Designing a minibinder against HapK

The target is the bacterial REDY-like protein HapK.

Target sequence: MKERTLIVLFNLKDGVSEKDYEKWAKEVDIPIAGSLKSVRDFKLYRTEGIFGSDAVPPYQYIEVLDISDFDSLPNDIASEPKMNDVANKFQSLADSPIFLVTERFAG

Starting binder sequence: SLKEEIARKKGIYKLAVAQYKEIVKGLEAEVKKLREDGELDDAAKLAKILKWFKGVLKDTKQALKEVLEVEAAVAQ

In silico complex, binder last:
């Protein structure tokens, strides 16, 4: 099994409410994407700022998904009919998200 | 300021465009390889993921274009 941590960094598109995004994420995104067979955990973080600075942080939100088998993830997504609407909704809310595939090497 | 916001968005969109181009290139190669190997169900599943990233790439290119237009208008 190919364990990976998928990290997604993004801002909301102009005009998208933080409260509306966070409600959808808690009620739809996490329950559906978090139930995929290869997803062991799905956590969402809201950025409160840069450590030691009042500068605007580059990304408002961070998704952290613990993937038990990264090679299985595309099949798991394609096999869940609800994921199409979830992915499309995310695309409508998130402004050009960055996707980082990481391997935990310590800790 | 407006100039700082333009610069920040421009940097974000340029990074995202570069990333999506590489993701699309890699997925296109993998879908092609799966098809050549006769793994047609796996190729179709991966092609759905590829299509999604092509859509995001298109959206991000448009966002970058719009930021560059605003930058030019501010610069006169």
């Amino acid at each position: 099994m190919k364990e990976r941590t998928l990290i997604v960094l993004f801002n909301l598109k102009d005009g998208v409410s933080e409260k509306d995004y966070e409600k959808w994420a808690k009620e739809v995104d996490i329950p559906i994407a978090g139930s995929l067979k290869s997803v062991r955990d799905f956590k969402l973080y809201r950025t409160e700022g840069i450590f030691g600075s009042d500068a605007v942080p580059p990304y408002q939100y961070i998704e952290v998904l613990d993937i038990s088998d990264f090679d299985s993830l595309p099949n798991d997504i394609a096999s869940e009919p609800k994921m199409n609407d979830v992915a499309n909704k995310f695309q409508s809310l998130a402004d050009s998200p960055i996707f980082l595939v990481t391997e935990r090497f310590a800790g | 300021s407006l100039k700082e916001e333009i610069a920040r968005k421009k940097g974000i969109y340029k990074l995202a465009v570069a990333q999506y181009k590489e993701i699309v290139k890699g997925l296109e190669a993998e879908v092609k390889k799966l098809r050549e190997d006769g793994e047609l169900d796996d190729a179709a599943k991966l092609a759905k993921i590829l299509k999604w990233f092509k859509g995001v790439l298109k959206d991000t290119k448009q966002a970058l274009k719009e930021v560059l237009e605003v930058e030019a208008a501010v610069a006169q």

All structures and binding outcomes here are computational estimates, and none has been measured.

Q: The binder's Q19, in its first helix, lies against target I98 and F99 and hydrogen-bonds to the F99 backbone. What does Q19N do?

A: Predicted binding is improved, and this design becomes the incumbent, the one on which further mutations are made. N19 keeps the hydrogen bond and the contact with target I98, while binder Y20 settles against target P97. The shorter amide may let the helix sit more snugly along the target strand.

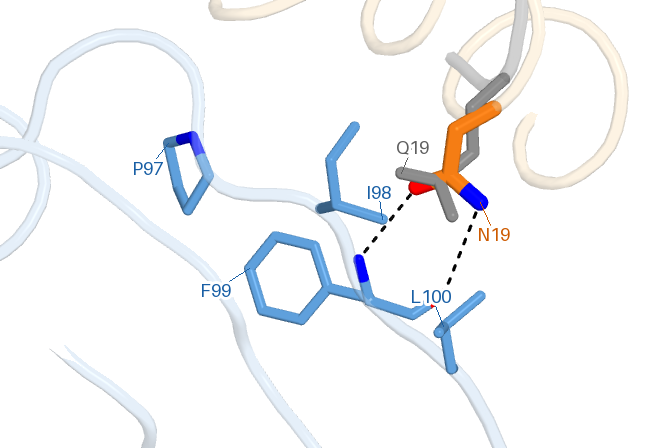
Q19N beside target I98 and F99, with the old side chain gray, the new one orange and target residues blue. Each close-up shows one of several predicted models, with close polar atoms joined by dashes; the description keeps to bonds found in a majority of the models.

Q: Binder Y13 hydrogen-bonds to target D95 and touches S96. Binder Y20 covers target S96, P97 and F99, bonding to the P97 backbone. What follows from Y13K with Y20H?

A: The modelled interface improves greatly, and both mutations are carried forward. Binder K13 forms a salt bridge with target D95, while H20 retains the backbone bond and the F99 contact. Charge pairing and reduced bulk plausibly outweigh the loss of a salt bridge from binder K9 to target D14, though neither mutation can be credited alone.

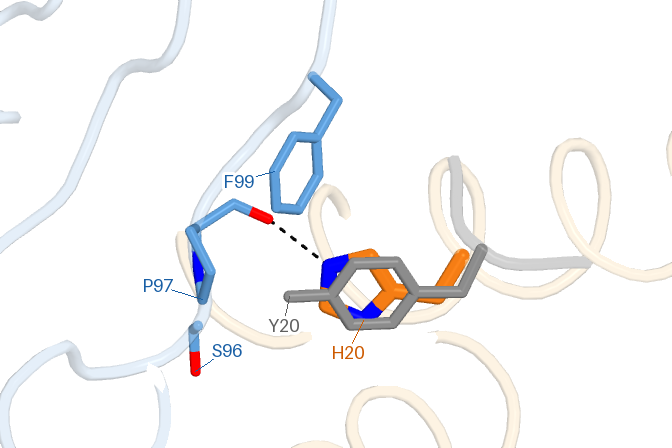
Y20H with target S96, P97 and F99.

Q: Binder A16 rests on target S96, and binder V56, in the second helix, on target Q91. How does a design with A16E and V56Q fare?

A: Predicted binding is sharply reduced, so the incumbent stays. Q56 adds a hydrogen bond to target Q91, but E16 brings its negative charge close to target D95, and the salt bridge between binder D59 and target K13 disappears. Repulsion at position 16 is a likely contributor.

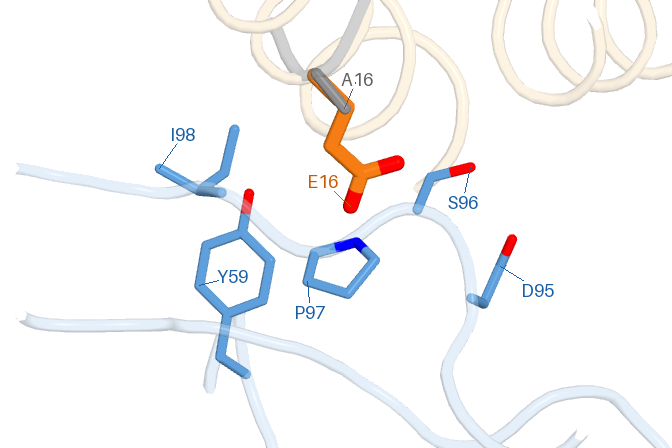
A16E near target D95, S96 and I98.

Q: Binder R8 touches target V56, binder I12 touches target P58, and binder K9 has no lasting partner. What happens with R8S, K9R and I12M?

A: The modelled interface deteriorates, and the design is set aside. M12 reaches target Y59 as well as P58, but S8 loses hold of the target and R9 only grazes target D14. Shortening residue 8 may cost more than the methionine supplies.

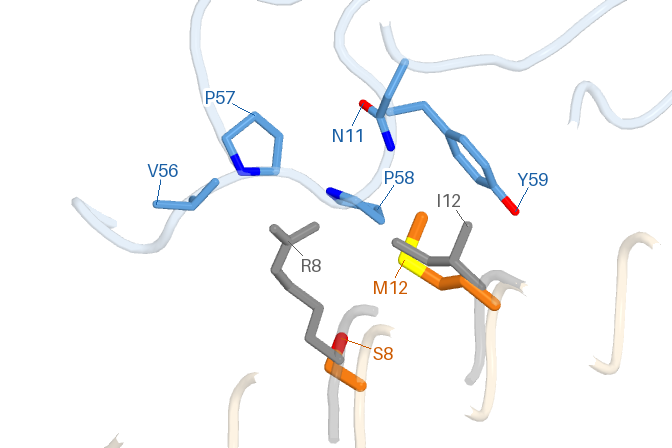
I12M and R8S with target V56, P58 and Y59.

Q: Binder W52 sits among target A87, F90, Q91 and F99 and donates a hydrogen bond to the A87 backbone. What is the effect of W52L?

A: This mutation is predicted to impair binding severely, and tryptophan is retained. Leucine touches only target A87 and makes no hydrogen bond. It is still hydrophobic, but probably lacks the broad ring surface needed to span from the target's helix to F99 on its strand.

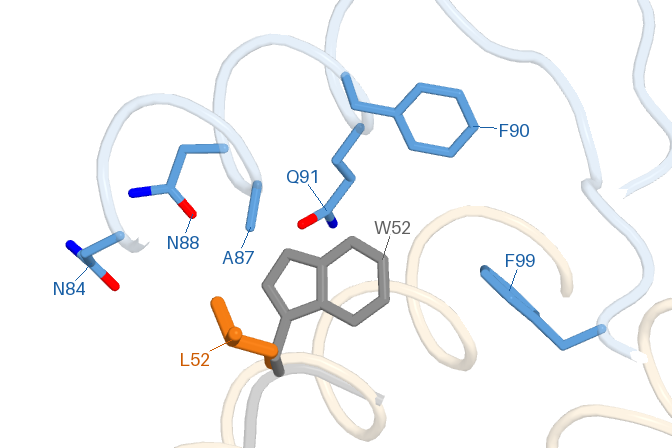
W52L among target A87, F90, Q91 and F99.

Q: Binder K9 makes no steady contact, while the backbone of binder G55 hydrogen-bonds to target Q91. What about K9N with G55Y?

A: Predicted binding is essentially unchanged, and the incumbent stands. N9 finds no partner either, and Y55 merely brushes target Q91 in place of the hydrogen bond. Both positions seem to lie at a tolerant edge of the interface.

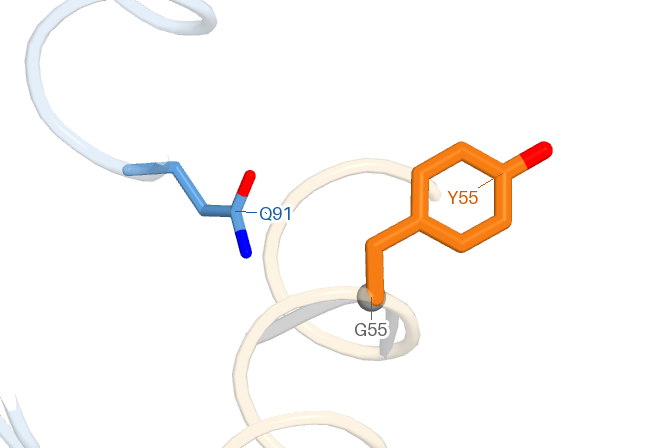
G55Y beside target Q91.

Q: Binder R8 meets target V56, binder N19 holds target I98 and the F99 backbone, and binder L46 leans on target P74. Where do R8I, N19Y and L46I lead?

A: The modelled interface deteriorates badly, and none is kept. I46 still meets target P74, but I8 only skims target P58. Y19 touches target I98 without the backbone bond, and binder I23 comes away from target F99. Replacing the small amide with a ring may disturb the fit along the strand.

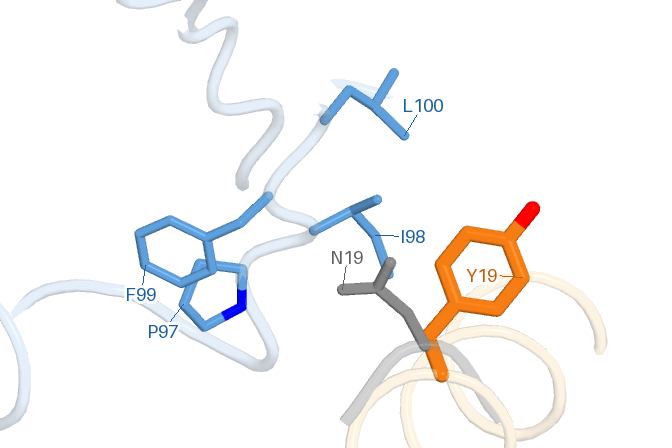
N19Y with target I98, F99 and L100.

Q: Binder N19 bonds to the backbone of target F99, binder I23 lies against that same residue, and binder I49 touches target P74. What do N19Q, I23Y and I49V do together?

A: They are predicted to impair binding greatly, leaving the incumbent in place. Y23 now bonds to the target F99 backbone, while Q19 keeps only its contact with target I98. V49 still reaches target P74, but binder K45 loses its hydrogen bond to target N75. The larger residues at 19 and 23 may shift how the binder sits.

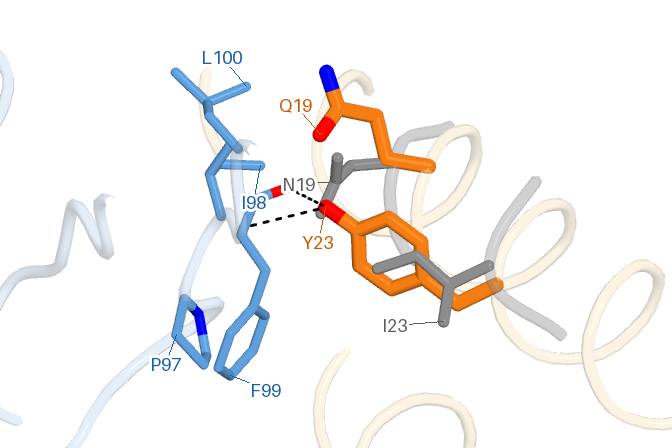
N19Q and I23Y alongside target I98 and F99.

Q: Binder H20 bonds to the target P97 backbone and touches F99, whereas binder K48 and K51 have no stable target contacts. What comes of H20Q, K48P and K51N?

A: The modelled interface improves, and all three enter the incumbent. Q20 preserves the backbone bond without the F99 contact, and binder A16 gains contact with target I98. P48 and N51 remain unengaged. A flexible amide may suit the strand, but the contributions cannot be separated, and the contacts do not explain any benefit from proline, which usually strains a helix.

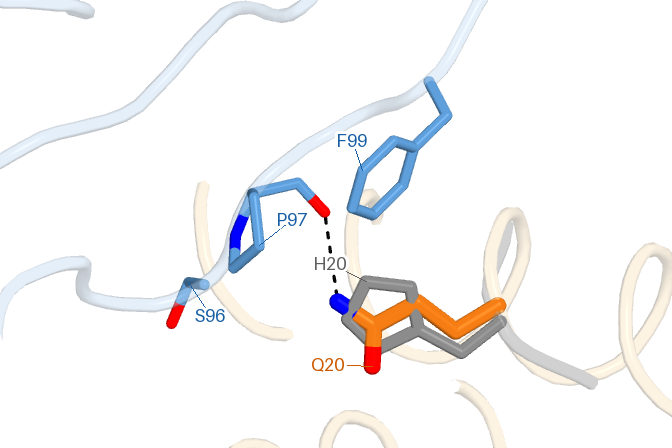
H20Q next to target S96, P97 and F99.

Q: Binder L46 rests against target P74. How does L46F compare?

A: Predicted binding stays about the same, so leucine remains. Phenylalanine meets the same proline and nothing new, which suggests that extra hydrophobic surface has little to cover here.

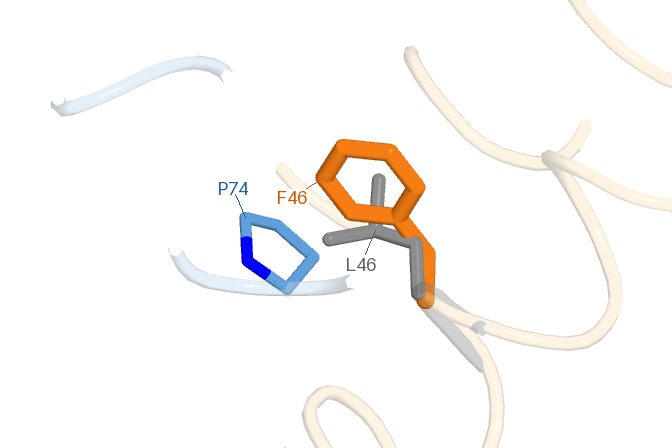
L46F beside target P74.

Q: Binder I12 contacts target P58, and binder N19 engages target I98 and the F99 backbone. What results from I12Y with N19F?

A: Predicted binding is reduced, and neither is adopted. Y12 touches target N11 and S96 and hydrogen-bonds to D95. F19 spreads over target I98 and L100, but its side chain cannot bond to the backbone. The new contacts apparently fail to repay those surrendered.

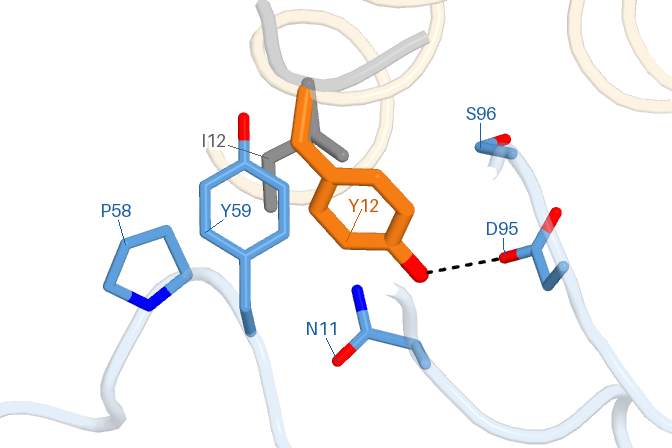
I12Y among target N11, P58, D95 and S96.

Q: Binder A16 nestles against target S96 and I98, binder Q20 bonds to the target P97 backbone, and binder D42 lightly touches target N75. What happens with A16M, Q20N and D42E?

A: Predicted binding is drastically reduced, and the incumbent holds. The binder cannot be placed reliably on the target, so there are no new contacts to interpret. Methionine may crowd the space alanine occupied, or asparagine may fall short of the backbone, but both ideas are conjecture.

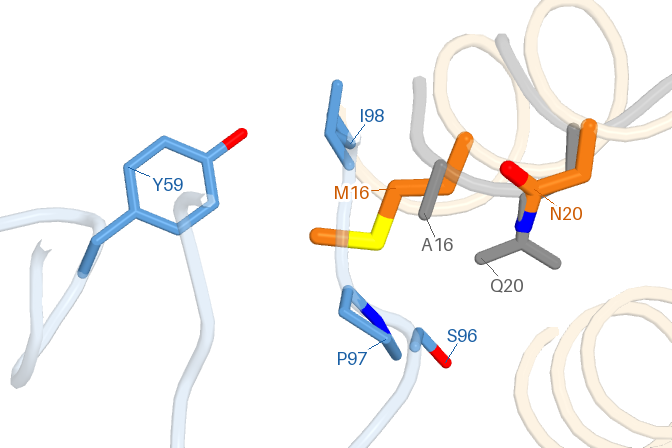
A16M and Q20N with target S96, P97 and I98.

Q: Binder A16 and T60 both touch target S96, and binder D59 forms a salt bridge with target K13. How do A16V, D59Q and T60Q fare?

A: The combination is predicted to impair binding heavily and is dropped. No trustworthy bound arrangement emerges. Neutral Q59 cannot maintain a salt bridge, and branched valine may fit poorly at position 16, though any of the three could be responsible.

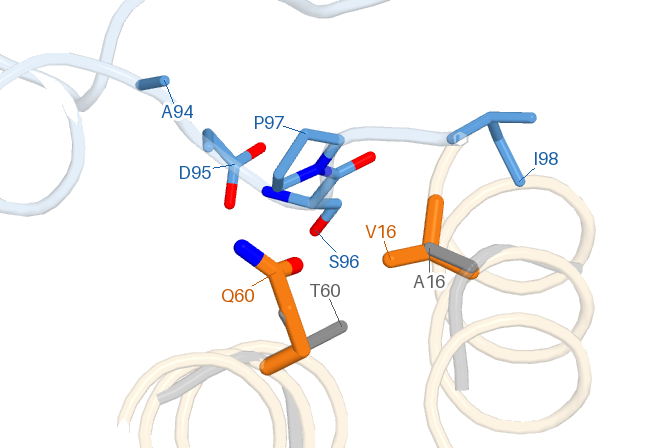
A16V and T60Q laid onto the incumbent's pose, near target D95, S96 and I98.

Q: Binder I12 touches target P58, while binder K45 lies along target N75 and A78 and hydrogen-bonds to N75. What do I12L and K45E change?

A: Predicted binding is about level with the incumbent, which is retained. L12 adds target Y59, and E45 keeps the lysine's contacts while adding target P74. Asparagine can both donate and accept hydrogen bonds, which may be why target N75 accommodates either charge.

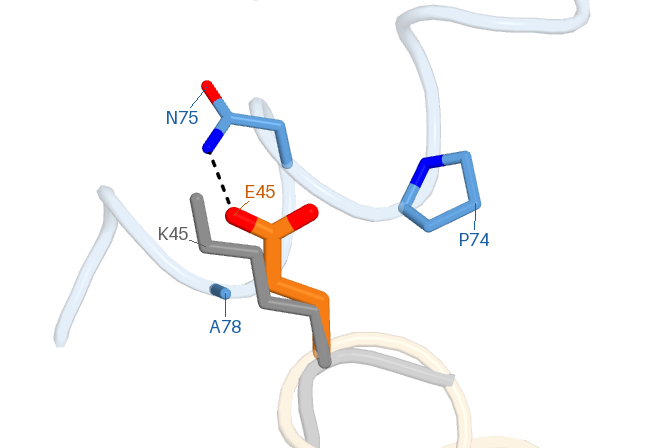
K45E with target P74, N75 and A78.

Q: Binder K13 pairs with target D95, binder N19 bonds to the target F99 backbone, and binder G55 bonds through its own backbone to target Q91. What follows from K13L, N19Q and G55N?

A: The modelled interface deteriorates, so the incumbent continues. Q19 keeps the backbone bond, but L13 makes only glancing contact with target D95 and S96, as N55 does with target Q91. Losing the salt bridge probably matters, and glutamine at 19 already ranks below asparagine when it is the sole difference.

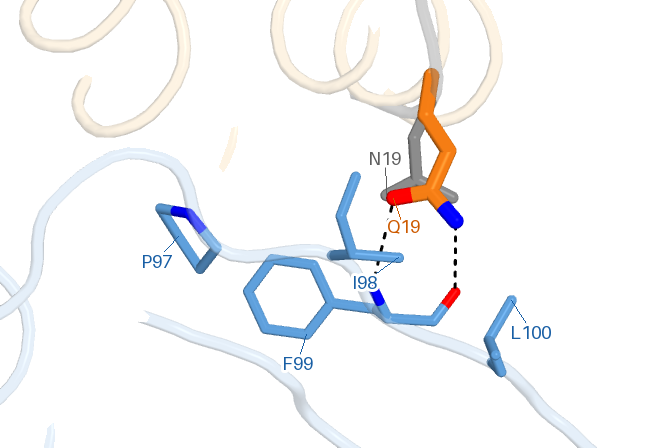
N19Q beside target I98 and F99.

Q: Binder K13 and Q20 engage target D95 and the P97 backbone, respectively, and binder W52 spans target A87, F90, Q91 and F99. What about K13Y, Q20Y and W52F?

A: Predicted binding is greatly reduced, and the design is discarded. Y13 exchanges the salt bridge for a hydrogen bond, Y20 keeps the backbone bond, and F52 retains the tryptophan's neighbours without its bond to target A87. Binder R8 and I12 leave target V56 and P58, suggesting that the bulky tyrosines reposition the first helix.

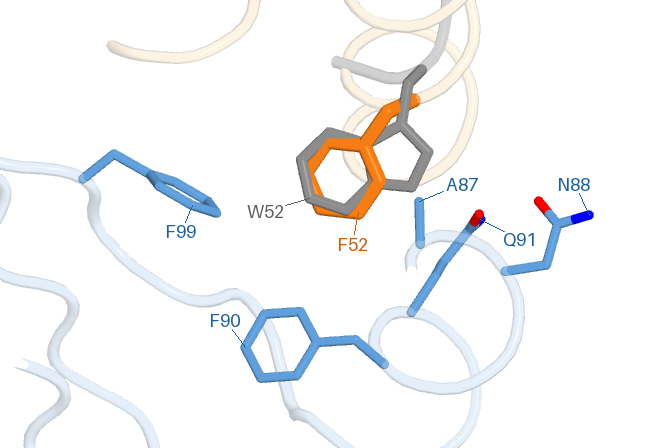
W52F amid target A87, F90, Q91 and F99.

Q: Binder R8 lies against target V56, and binder W52 bonds to the target A87 backbone while touching F90, Q91 and F99. What happens when R8E accompanies W52F?

A: Predicted binding is practically unchanged, and the incumbent stays. E8 just grazes target V56 and P58, while F52 holds target A87, F90 and F99. Unless the two mutations offset each other, an aromatic ring seems more important at 52 than the hydrogen bond. That also points toward the tyrosines as the previous design's problem.

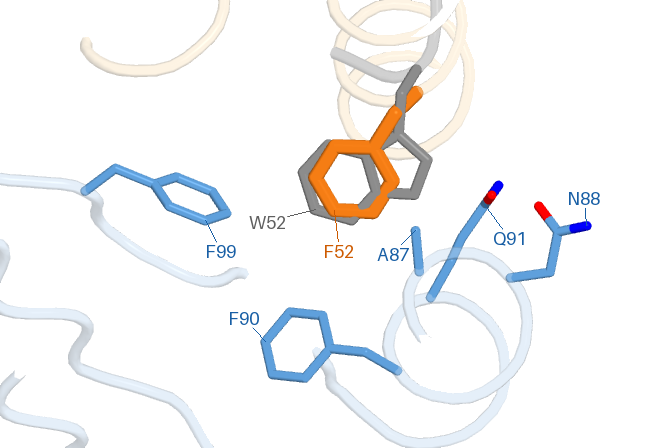
W52F with target A87, F90 and F99.

The best design overall carries Y13K, Q19N, Y20Q (by way of histidine), K48P and K51N. Its interface is modelled with confidence, and its predicted binding is greatly improved over the start.

Final binder sequence: SLKEEIARKKGIKKLAVANQKEIVKGLEAEVKKLREDGELDDAAKLAPILNWFKGVLKDTKQALKEVLEVEAAVAQ

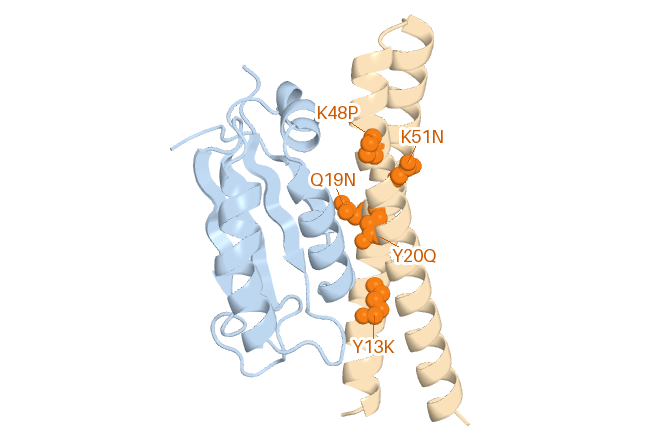
The whole final complex, with the target pale blue, the binder pale orange and side chains that differ from the start as orange spheres.

On the binder's first helix, the predictions favor a close, largely polar fit along target D95 to F99. That means lysine at 13 to pair with the aspartate, a small alanine at 16, asparagine at 19 to bond to the target F99 backbone, and glutamine at 20 to bond to the target P97 backbone. Among these, only the preference for asparagine over glutamine at 19 rests on an isolated mutation.

On the second helix, they favor an aromatic residue at 52, tryptophan or apparently phenylalanine, against target A87, F90 and F99. Around it, binder I23 and F53 cover target F99, binder L46 and I49 meet target P74, and binder D59 pairs with target K13. Binder positions 9, 45, 46 and 55 appear to allow some variety.

The predictions argue against leucine at binder position 52 and, on the less direct evidence of combined mutations, against larger or acidic residues at 16, aromatic rings at 19, tyrosines at both 13 and 20, and giving up the salt bridges made by binder K13 and D59.